Mutating a minibinder against a bacterial glutaredoxin

A surface that mixes greasy side chains, exposed backbone and arginines poses an awkward chemical problem. A binder has to cover the nonpolar parts without crowding them, and each polar group it shields from water needs a new partner. The site studied here, on a glutaredoxin from Ornithinimicrobiaceae, was such a surface. Every structure and binding outcome below was computed, and none was measured.

The target sequence was: MPRATLLTTTACHLCEDAHQELSRRAGCGELSLEVVAVESDEGRALVATHRPAMFPLVLLDGRPLGHGRLSRRRLDAALRSGKVR

The starting minibinder, 92 residues long, was: SIKEEAKERLRKLMKEFLRLVAKGDASFDEFMRLVRAVQRALEEYAKFGDNPEVIATLRENLNIVGTGDYSKEDVDFLQSAIKARIFILEAE

Predicted starting complex, target first:
Amino acid sequence: MPRATLLTTTACHLCEDAHQELSRRAGCGELSLEVVAVESDEGRALVATHRPAMFPLVLLDGRPLGHGRLSRRRLDAALRSGKVR
Amino acid sequence: SIKEEAKERLRKLMKEFLRLVAKGDASFDEFMRLVRAVQRALEEYAKFGDNPEVIATLRENLNIVGTGDYSKEDVDFLQSAIKARIFILEAE
Repeated sequence: MPRATLLTTTACHLCEDAHQELSRRAGCGELSLEVVAVESDEGRALVATHRPAMFPLVLLDGRPLGHGRLSRRRLDAALRSGKVR
Repeated sequence: SIKEEAKERLRKLMKEFLRLVAKGDASFDEFMRLVRAVQRALEEYAKFGDNPEVIATLRENLNIVGTGDYSKEDVDFLQSAIKARIFILEAE
């Protein structure tokens, strides 16, 4: 199952939107979701590694999917790629 | 150093932008003066060549709002970009 990581901060409308969509997908069994606050030790390490231009940052299996507004199209494409048998 | 002074000026203005938006009662003129001050500080810092892709993203969002013809979503994008940049600058 693909693992999504949502790097998020407070007072962030785009972060709330991404969280809602990723939670919906996790509830449907399409992915597992880990939410990481930017202020945490793990969050700071992710910022140092990926240096995102905006929040939120979304990783899928540790690889950057994107930052800012979550693209459902890009997410769907990445989930299809992960279904190689 | 001149680079550190430019970085500190940019950081301070970006934090002021976030405070002004959070308070939510600034006049259009007051808001636009601060947006343009942030733009000027960004370009001074940008001369040092650090993080050009991140700087370009922040510049683009500032320019959209700097037209004076912007949506609430445009401000949300700018806020998000500014928060990310402040967090990175403070970790340096």

The binder met the target mainly through its fourth helix. Its Phe77, Ala84, Phe87 and Ile88 supplied packing, its Ser80 and Lys83 hydrogen-bonded to target backbone, and its Glu73 and Glu92 paired with target Arg69 and Arg51, respectively. Each mutant was made from, and compared with, the best design up to that point, called the working design.

The first mutant combined Asn61 to Thr with Phe87 to Arg. Predicted affinity worsened greatly, and no reliable complex emerged. Asn61, in the third helix, had only grazed target Met54, whereas Phe87 had lain against target Val38, Glu39, Arg44, Val47 and Phe55. A positive charge may have suited that partly greasy patch poorly, but the two mutations were not separated.

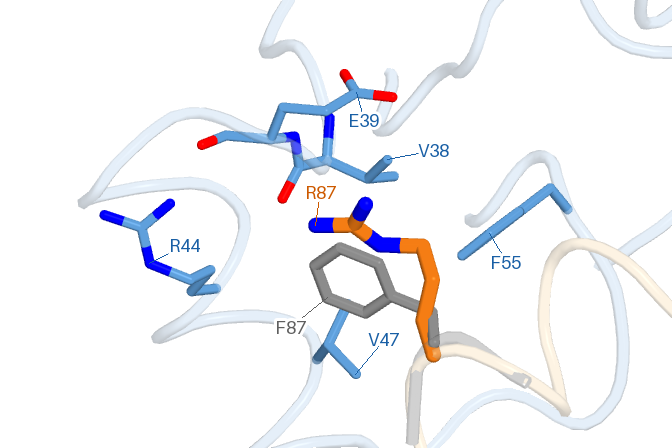
Phe87 to Arg, laid onto the earlier pose, with the old side chain gray, the new one orange, and target Val38, Glu39, Arg44, Val47 and Phe55 blue. Each close-up shows one of several predicted models, with close polar atoms joined by dashes; some don't hold up in repeat predictions, and the text doesn't count them.

Asp76 to Ser was tried with Glu92 to Trp; modelled binding dropped sharply, leaving no trustworthy pose. Asp76 had merely brushed target His13, so losing the salt bridge from the terminal Glu92 to target Arg51 seemed the likelier cause.

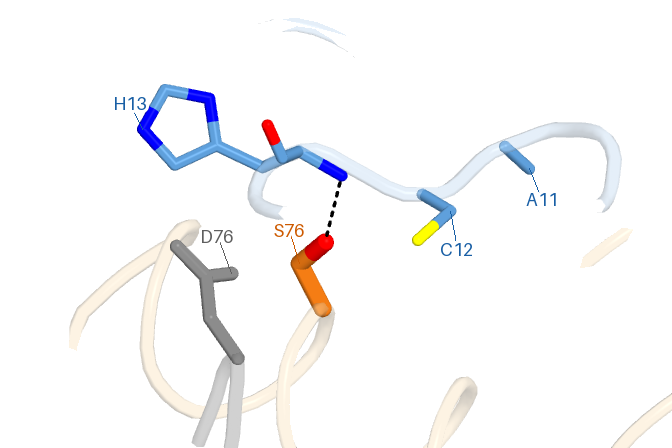
Asp76 to Ser, near target Ala11, Cys12 and His13.

When the binder took on Glu92 to Ile alone, the result was a predicted loss of binding. The binder could not be placed with confidence. Isoleucine cannot pair with target Arg51, which suggested that the acid mattered.

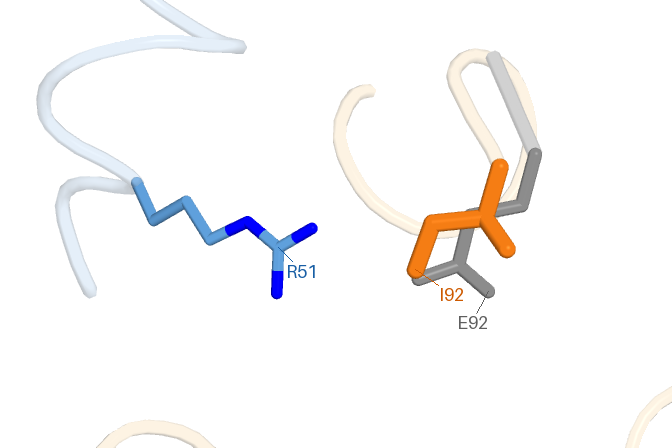
Glu92 to Ile, beside target Arg51.

Under Phe87 to Ala, computed affinity moved upward, and this mutant became the working design. Alanine still touched target Val47 and Phe55 but gave up Val38, Glu39 and Arg44. The ring may have been too bulky for the helix to settle well, a reminder that more contact need not mean a better fit.

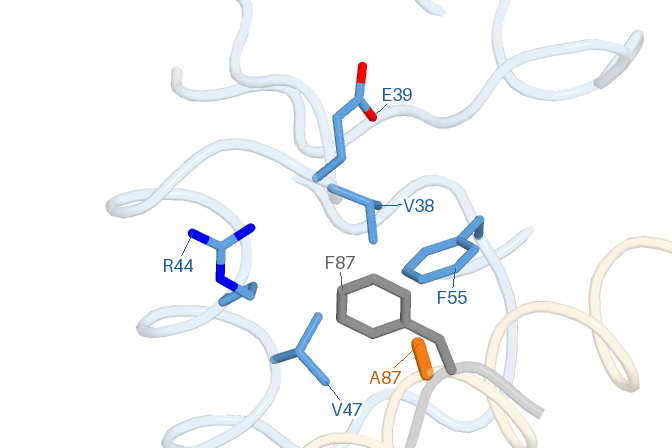
Phe87 to Ala, among target Val38, Glu39, Arg44, Val47 and Phe55.

The short version for Ser80 to Asp with Lys83 to Glu: much worse predicted binding, with no dependable pose. Ser80 had hydrogen-bonded to the backbone of target Phe55, while Lys83 had bonded to the backbone of target Thr10 and Ala11 and leaned on Phe55. Carboxylates cannot donate hydrogen bonds to backbone carbonyls, so either mutation could have been responsible.

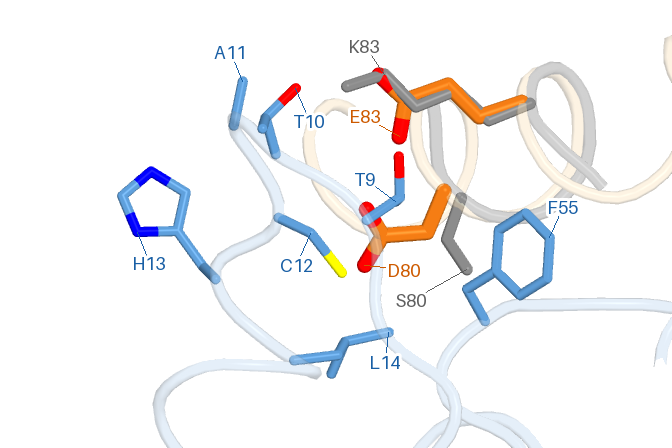
Ser80 to Asp and Lys83 to Glu, laid onto the earlier pose, with target Thr9 through Leu14 and Phe55.

Next came Ala84 to Leu, and predicted affinity worsened. Alanine had sat against target Met54 and Phe55, and leucine also reached Pro52 and Ala53. Elsewhere, however, binder Thr57 left target Met54, binder Lys83 lost its bond to target Ala11, and binder Ala87 left target Val47. The larger side chain probably propped the surfaces apart.

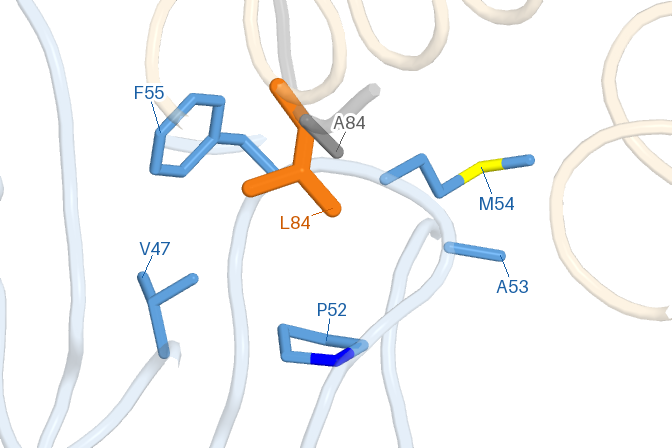
Ala84 to Leu, with target Val47 and Pro52 through Phe55.

Ser80 to Asn was tried with Ala87 to Glu; binding fell steeply in the model, and no credible complex remained. Asparagine may have been too long to reproduce serine's bond to target Phe55, and glutamate would have brought charge against target Val47 and Phe55. Their shares of the loss stayed unknown.

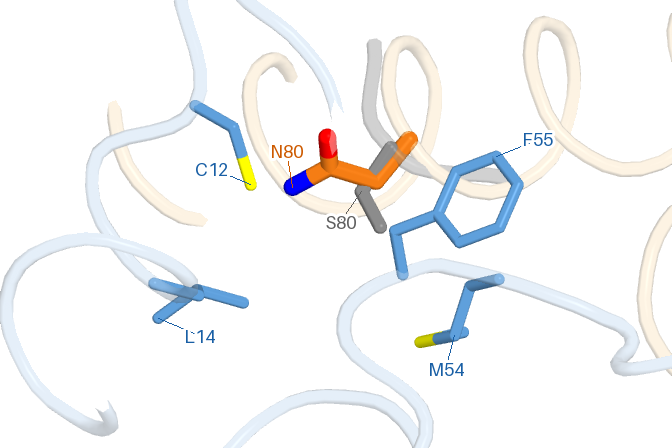
Ser80 to Asn, near target Cys12, Leu14, Met54 and Phe55.

When the binder took on Lys83 to Ile, the result was a large loss of predicted binding, with the pose left uncertain. Branched, nonpolar isoleucine has neither lysine's reach nor its amino group, which pointed to the bonds with target Thr10 and Ala11 as an important anchor.

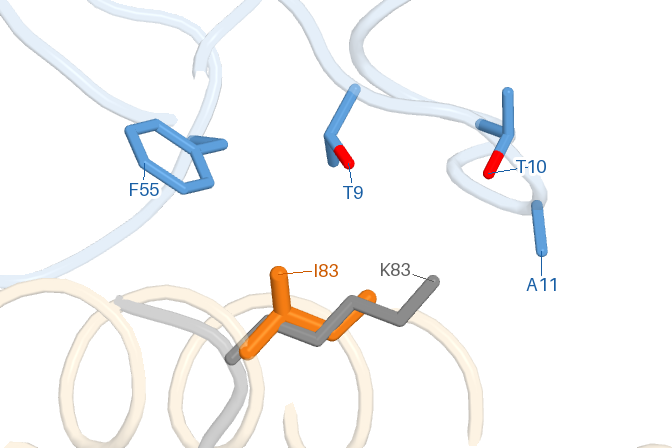
Lys83 to Ile, with target Thr9, Thr10, Ala11 and Phe55.

Under Asp76 to Asn with Lys83 to Tyr, modelled affinity moved downward. Asn76 rested on target His13 as the aspartate had. Tyr83 packed against target Thr9 and Phe55 but lacked lysine's backbone bonds. A new hydrogen bond between the backbones of binder Ser80 and target Phe55 apparently did not compensate.

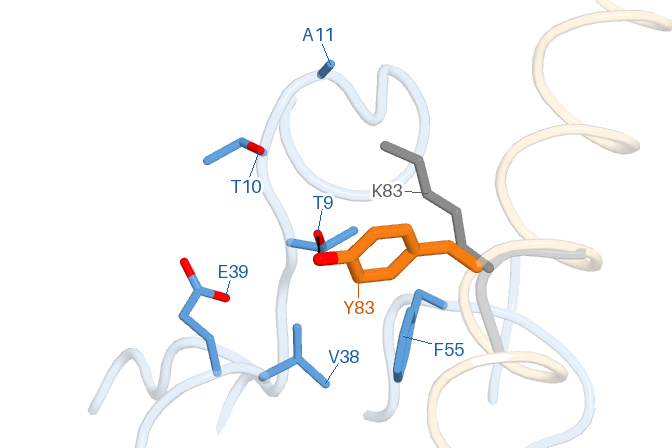
Lys83 to Tyr, with target Thr9 through Ala11, Val38, Glu39 and Phe55.

The short version for Ser80 to Trp: far weaker expected binding, and no convincing placement. Serine had sat close enough to bond to the backbone of target Phe55, so there was probably no room for an indole ring.

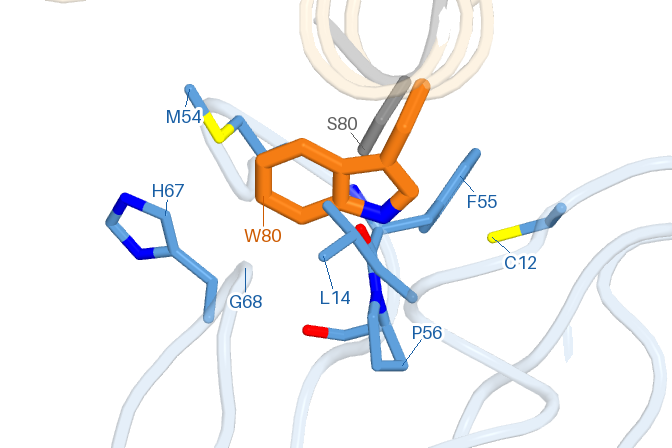
Ser80 to Trp, laid onto the earlier pose, with target residues including Cys12, Leu14, Met54, Phe55 and His67.

The next mutation was Lys83 to His, and computed affinity worsened. Histidine touched target Thr9 and Phe55 and kept the backbone bond to Thr10, but not the one to Ala11. A shorter, mostly neutral donor seemed only a partial substitute for lysine.

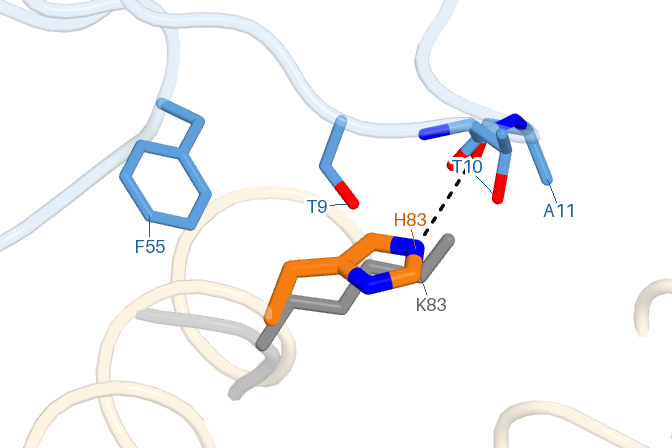
Lys83 to His, with target Thr9, Thr10, Ala11 and Phe55.

Ala91 to Val was tried; predicted binding rose greatly, and the mutation joined the working design. Alanine, at the end of the fourth helix, had made no lasting contact. Valine reached Arg44, Val47 and Ala48 on a target helix, and binder Lys83 gained contact with target Thr9. The added methyl groups plausibly covered nonpolar surface that had been left open.

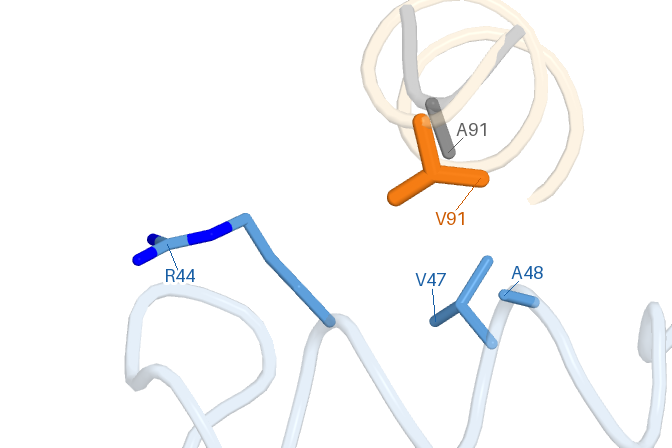
Ala91 to Val, with target Arg44, Val47 and Ala48.

When the binder took on Glu73 to Trp, the result was a severe loss of modelled binding. The salt bridge to target Arg69 vanished, and tryptophan found no stable partner. Binder Arg85 gained a bond to the backbone of target Ala53, but in the third helix binder Val54 and Thr57 both left that alanine, and Thr57 also left target Met54. The damage thus appeared to spread beyond the charge pair.

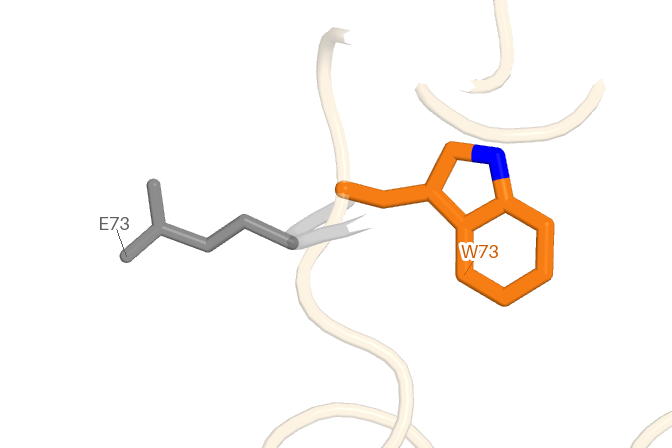
Glu73 to Trp, with the old binder laid onto the new pose and no target residue close enough to draw.

Under Asp76 to Val with Lys83 to Tyr, predicted affinity moved downward. Valine packed against target His13 and Leu14, which aspartate had only skimmed. Tyrosine lay against target Thr9, Ala11 and Phe55 and bonded to the Ala11 backbone, but not to Thr10. Binder Ser80 now bonded to target Phe55 through its backbone instead of its side chain. Extra packing seemingly failed to repay the disturbed hydrogen bonds, though neither mutation was tested alone.

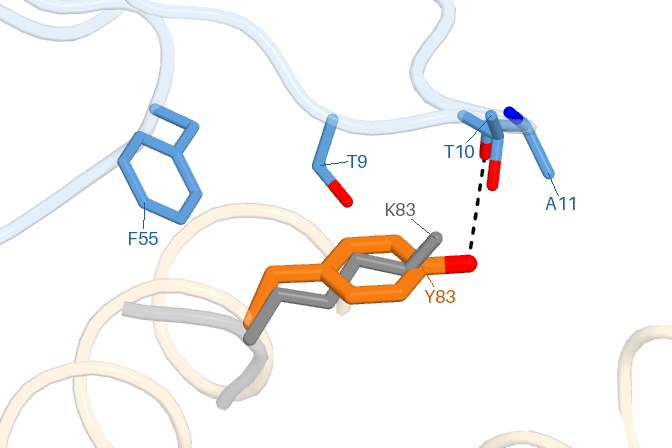
Lys83 to Tyr, with target Thr9, Thr10, Ala11 and Phe55.

The short version for Glu92 to Arg: worse expected binding. The salt bridge with target Arg51 gave way to a glancing contact between like charges. Binder Val91 also lost target Arg44, and binder Lys83 lost target Thr9. As with isoleucine, the result argued for an acid at this terminus.

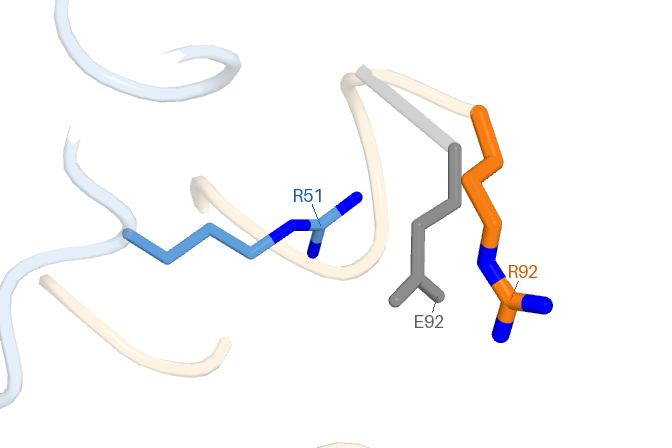
Glu92 to Arg, beside target Arg51.

Then came Phe77 to Lys, and predicted affinity was roughly maintained, so the working design stood. The ring had covered target Leu14 and Met54, whereas lysine kept only Met54, and binder Lys83 slipped off target Thr9. The aromatic packing apparently contributed little.

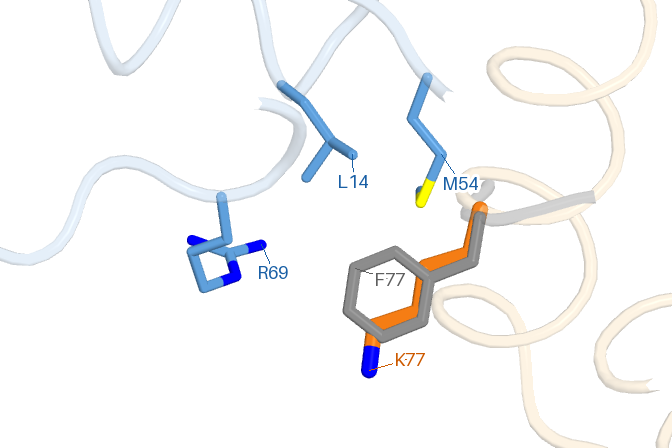
Phe77 to Lys, with target Leu14, Met54 and Arg69.

Phe77 to Ala was tried; modelled binding held about steady, and the mutation was not kept. Alanine hardly reached target Leu14 and Met54, again suggesting that the ring was dispensable. The salt bridge from binder Glu73 to target Arg69 also disappeared, so its loss alone probably did not explain the earlier Glu73 to Trp result.

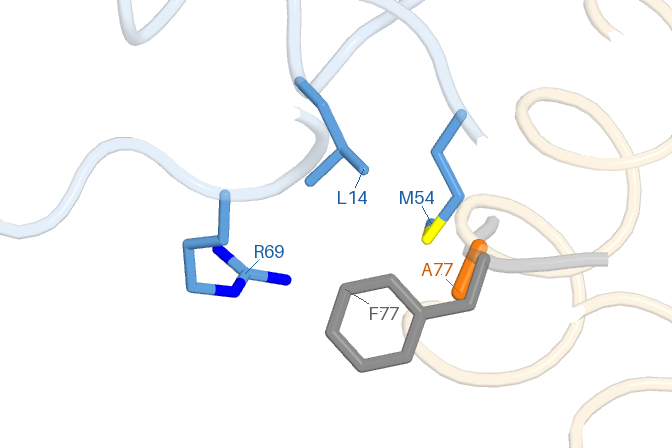
Phe77 to Ala, with target Leu14, Met54 and Arg69.

When the binder took on Glu30 to Gln and Glu92 to Asp, the result was an improvement in predicted binding, and both were carried forward. Position 30, in the second helix, had no consistent target contact before or after. Asp92 kept the salt bridge to target Arg51 with a shorter side chain, while binder Lys83 lost its packing on target Thr9. These contacts did not explain the gain, and neither mutation could be credited alone.

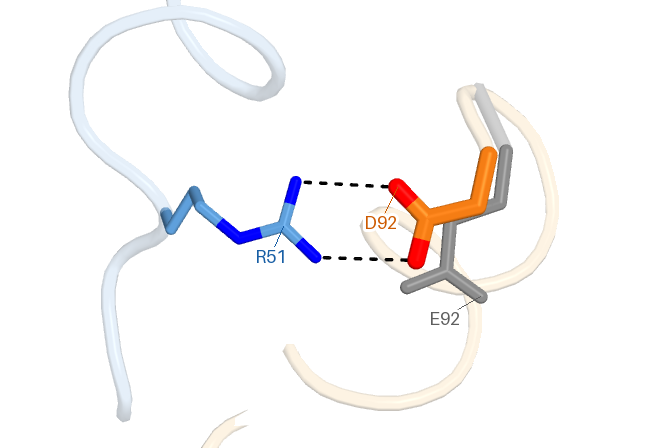
Glu92 to Asp, beside target Arg51.

Under Pro52 to Ser with Phe77 to Glu, computed affinity moved upward, and both entered the working design. Binder position 52, in a loop, made no steady contact with either side chain, although the neighbouring binder Asn51 lost its hydrogen bond to target Arg51. Glu77 kept the packing against target Leu14 and Met54 and added a salt bridge to target Arg69. That pairing was a plausible source of the gain, but an effect of the loop mutation could not be excluded.

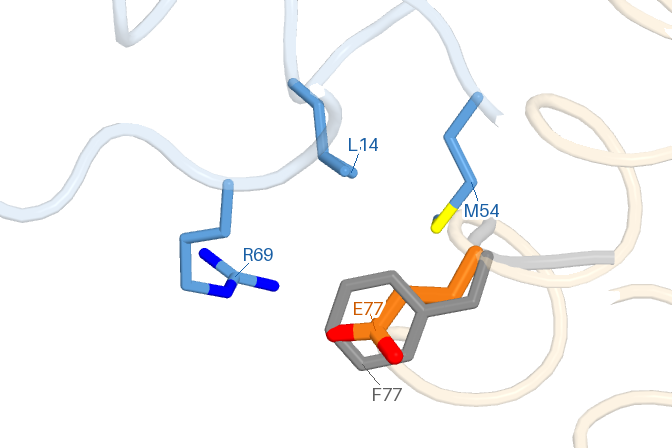
Phe77 to Glu, with target Leu14, Met54 and Arg69.

This last mutant was the best design overall, with a confidently modelled interface and far better predicted binding than the start. It carried Glu30 to Gln, Pro52 to Ser, Phe77 to Glu, Phe87 to Ala, Ala91 to Val and Glu92 to Asp.

Its sequence was: SIKEEAKERLRKLMKEFLRLVAKGDASFDQFMRLVRAVQRALEEYAKFGDNSEVIATLRENLNIVGTGDYSKEDVDELQSAIKARIAILEVD

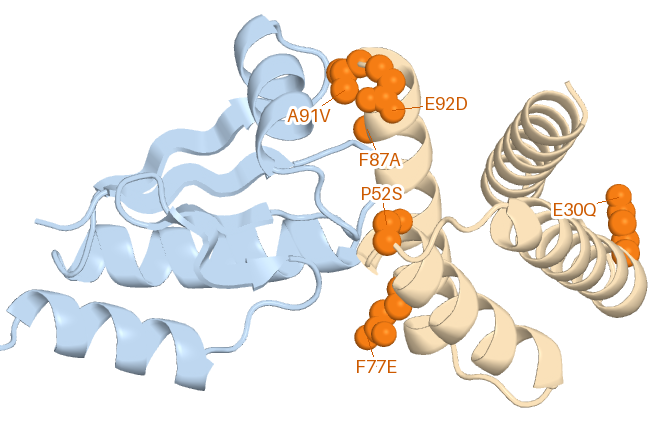
The whole final complex, with the target pale blue, the binder pale orange, and side chains that differ from the start as orange spheres.

For this target, the predictions favored a helix with small side chains where it crossed target Met54 and Phe55: serine at binder position 80 to bond with the backbone, and alanines at 84 and 87. Every mutant that added bulk or charge at these positions fared worse. Position 83 favored lysine over every replacement tried, and in the final complex it still bonded to the backbone of target Thr10 and lay against Phe55. Added nonpolar bulk paid off at position 91, where valine met target Arg44, Val47 and Ala48.

Around that core, the predictions favored acids facing the target's arginines, with binder Asp92 at Arg51 and binder Glu77 at Arg69, although each arrived alongside another mutation. They argued against removing the acid at position 92, placing tryptophan at 73, or trading hydrogen bonds with the target backbone for extra packing.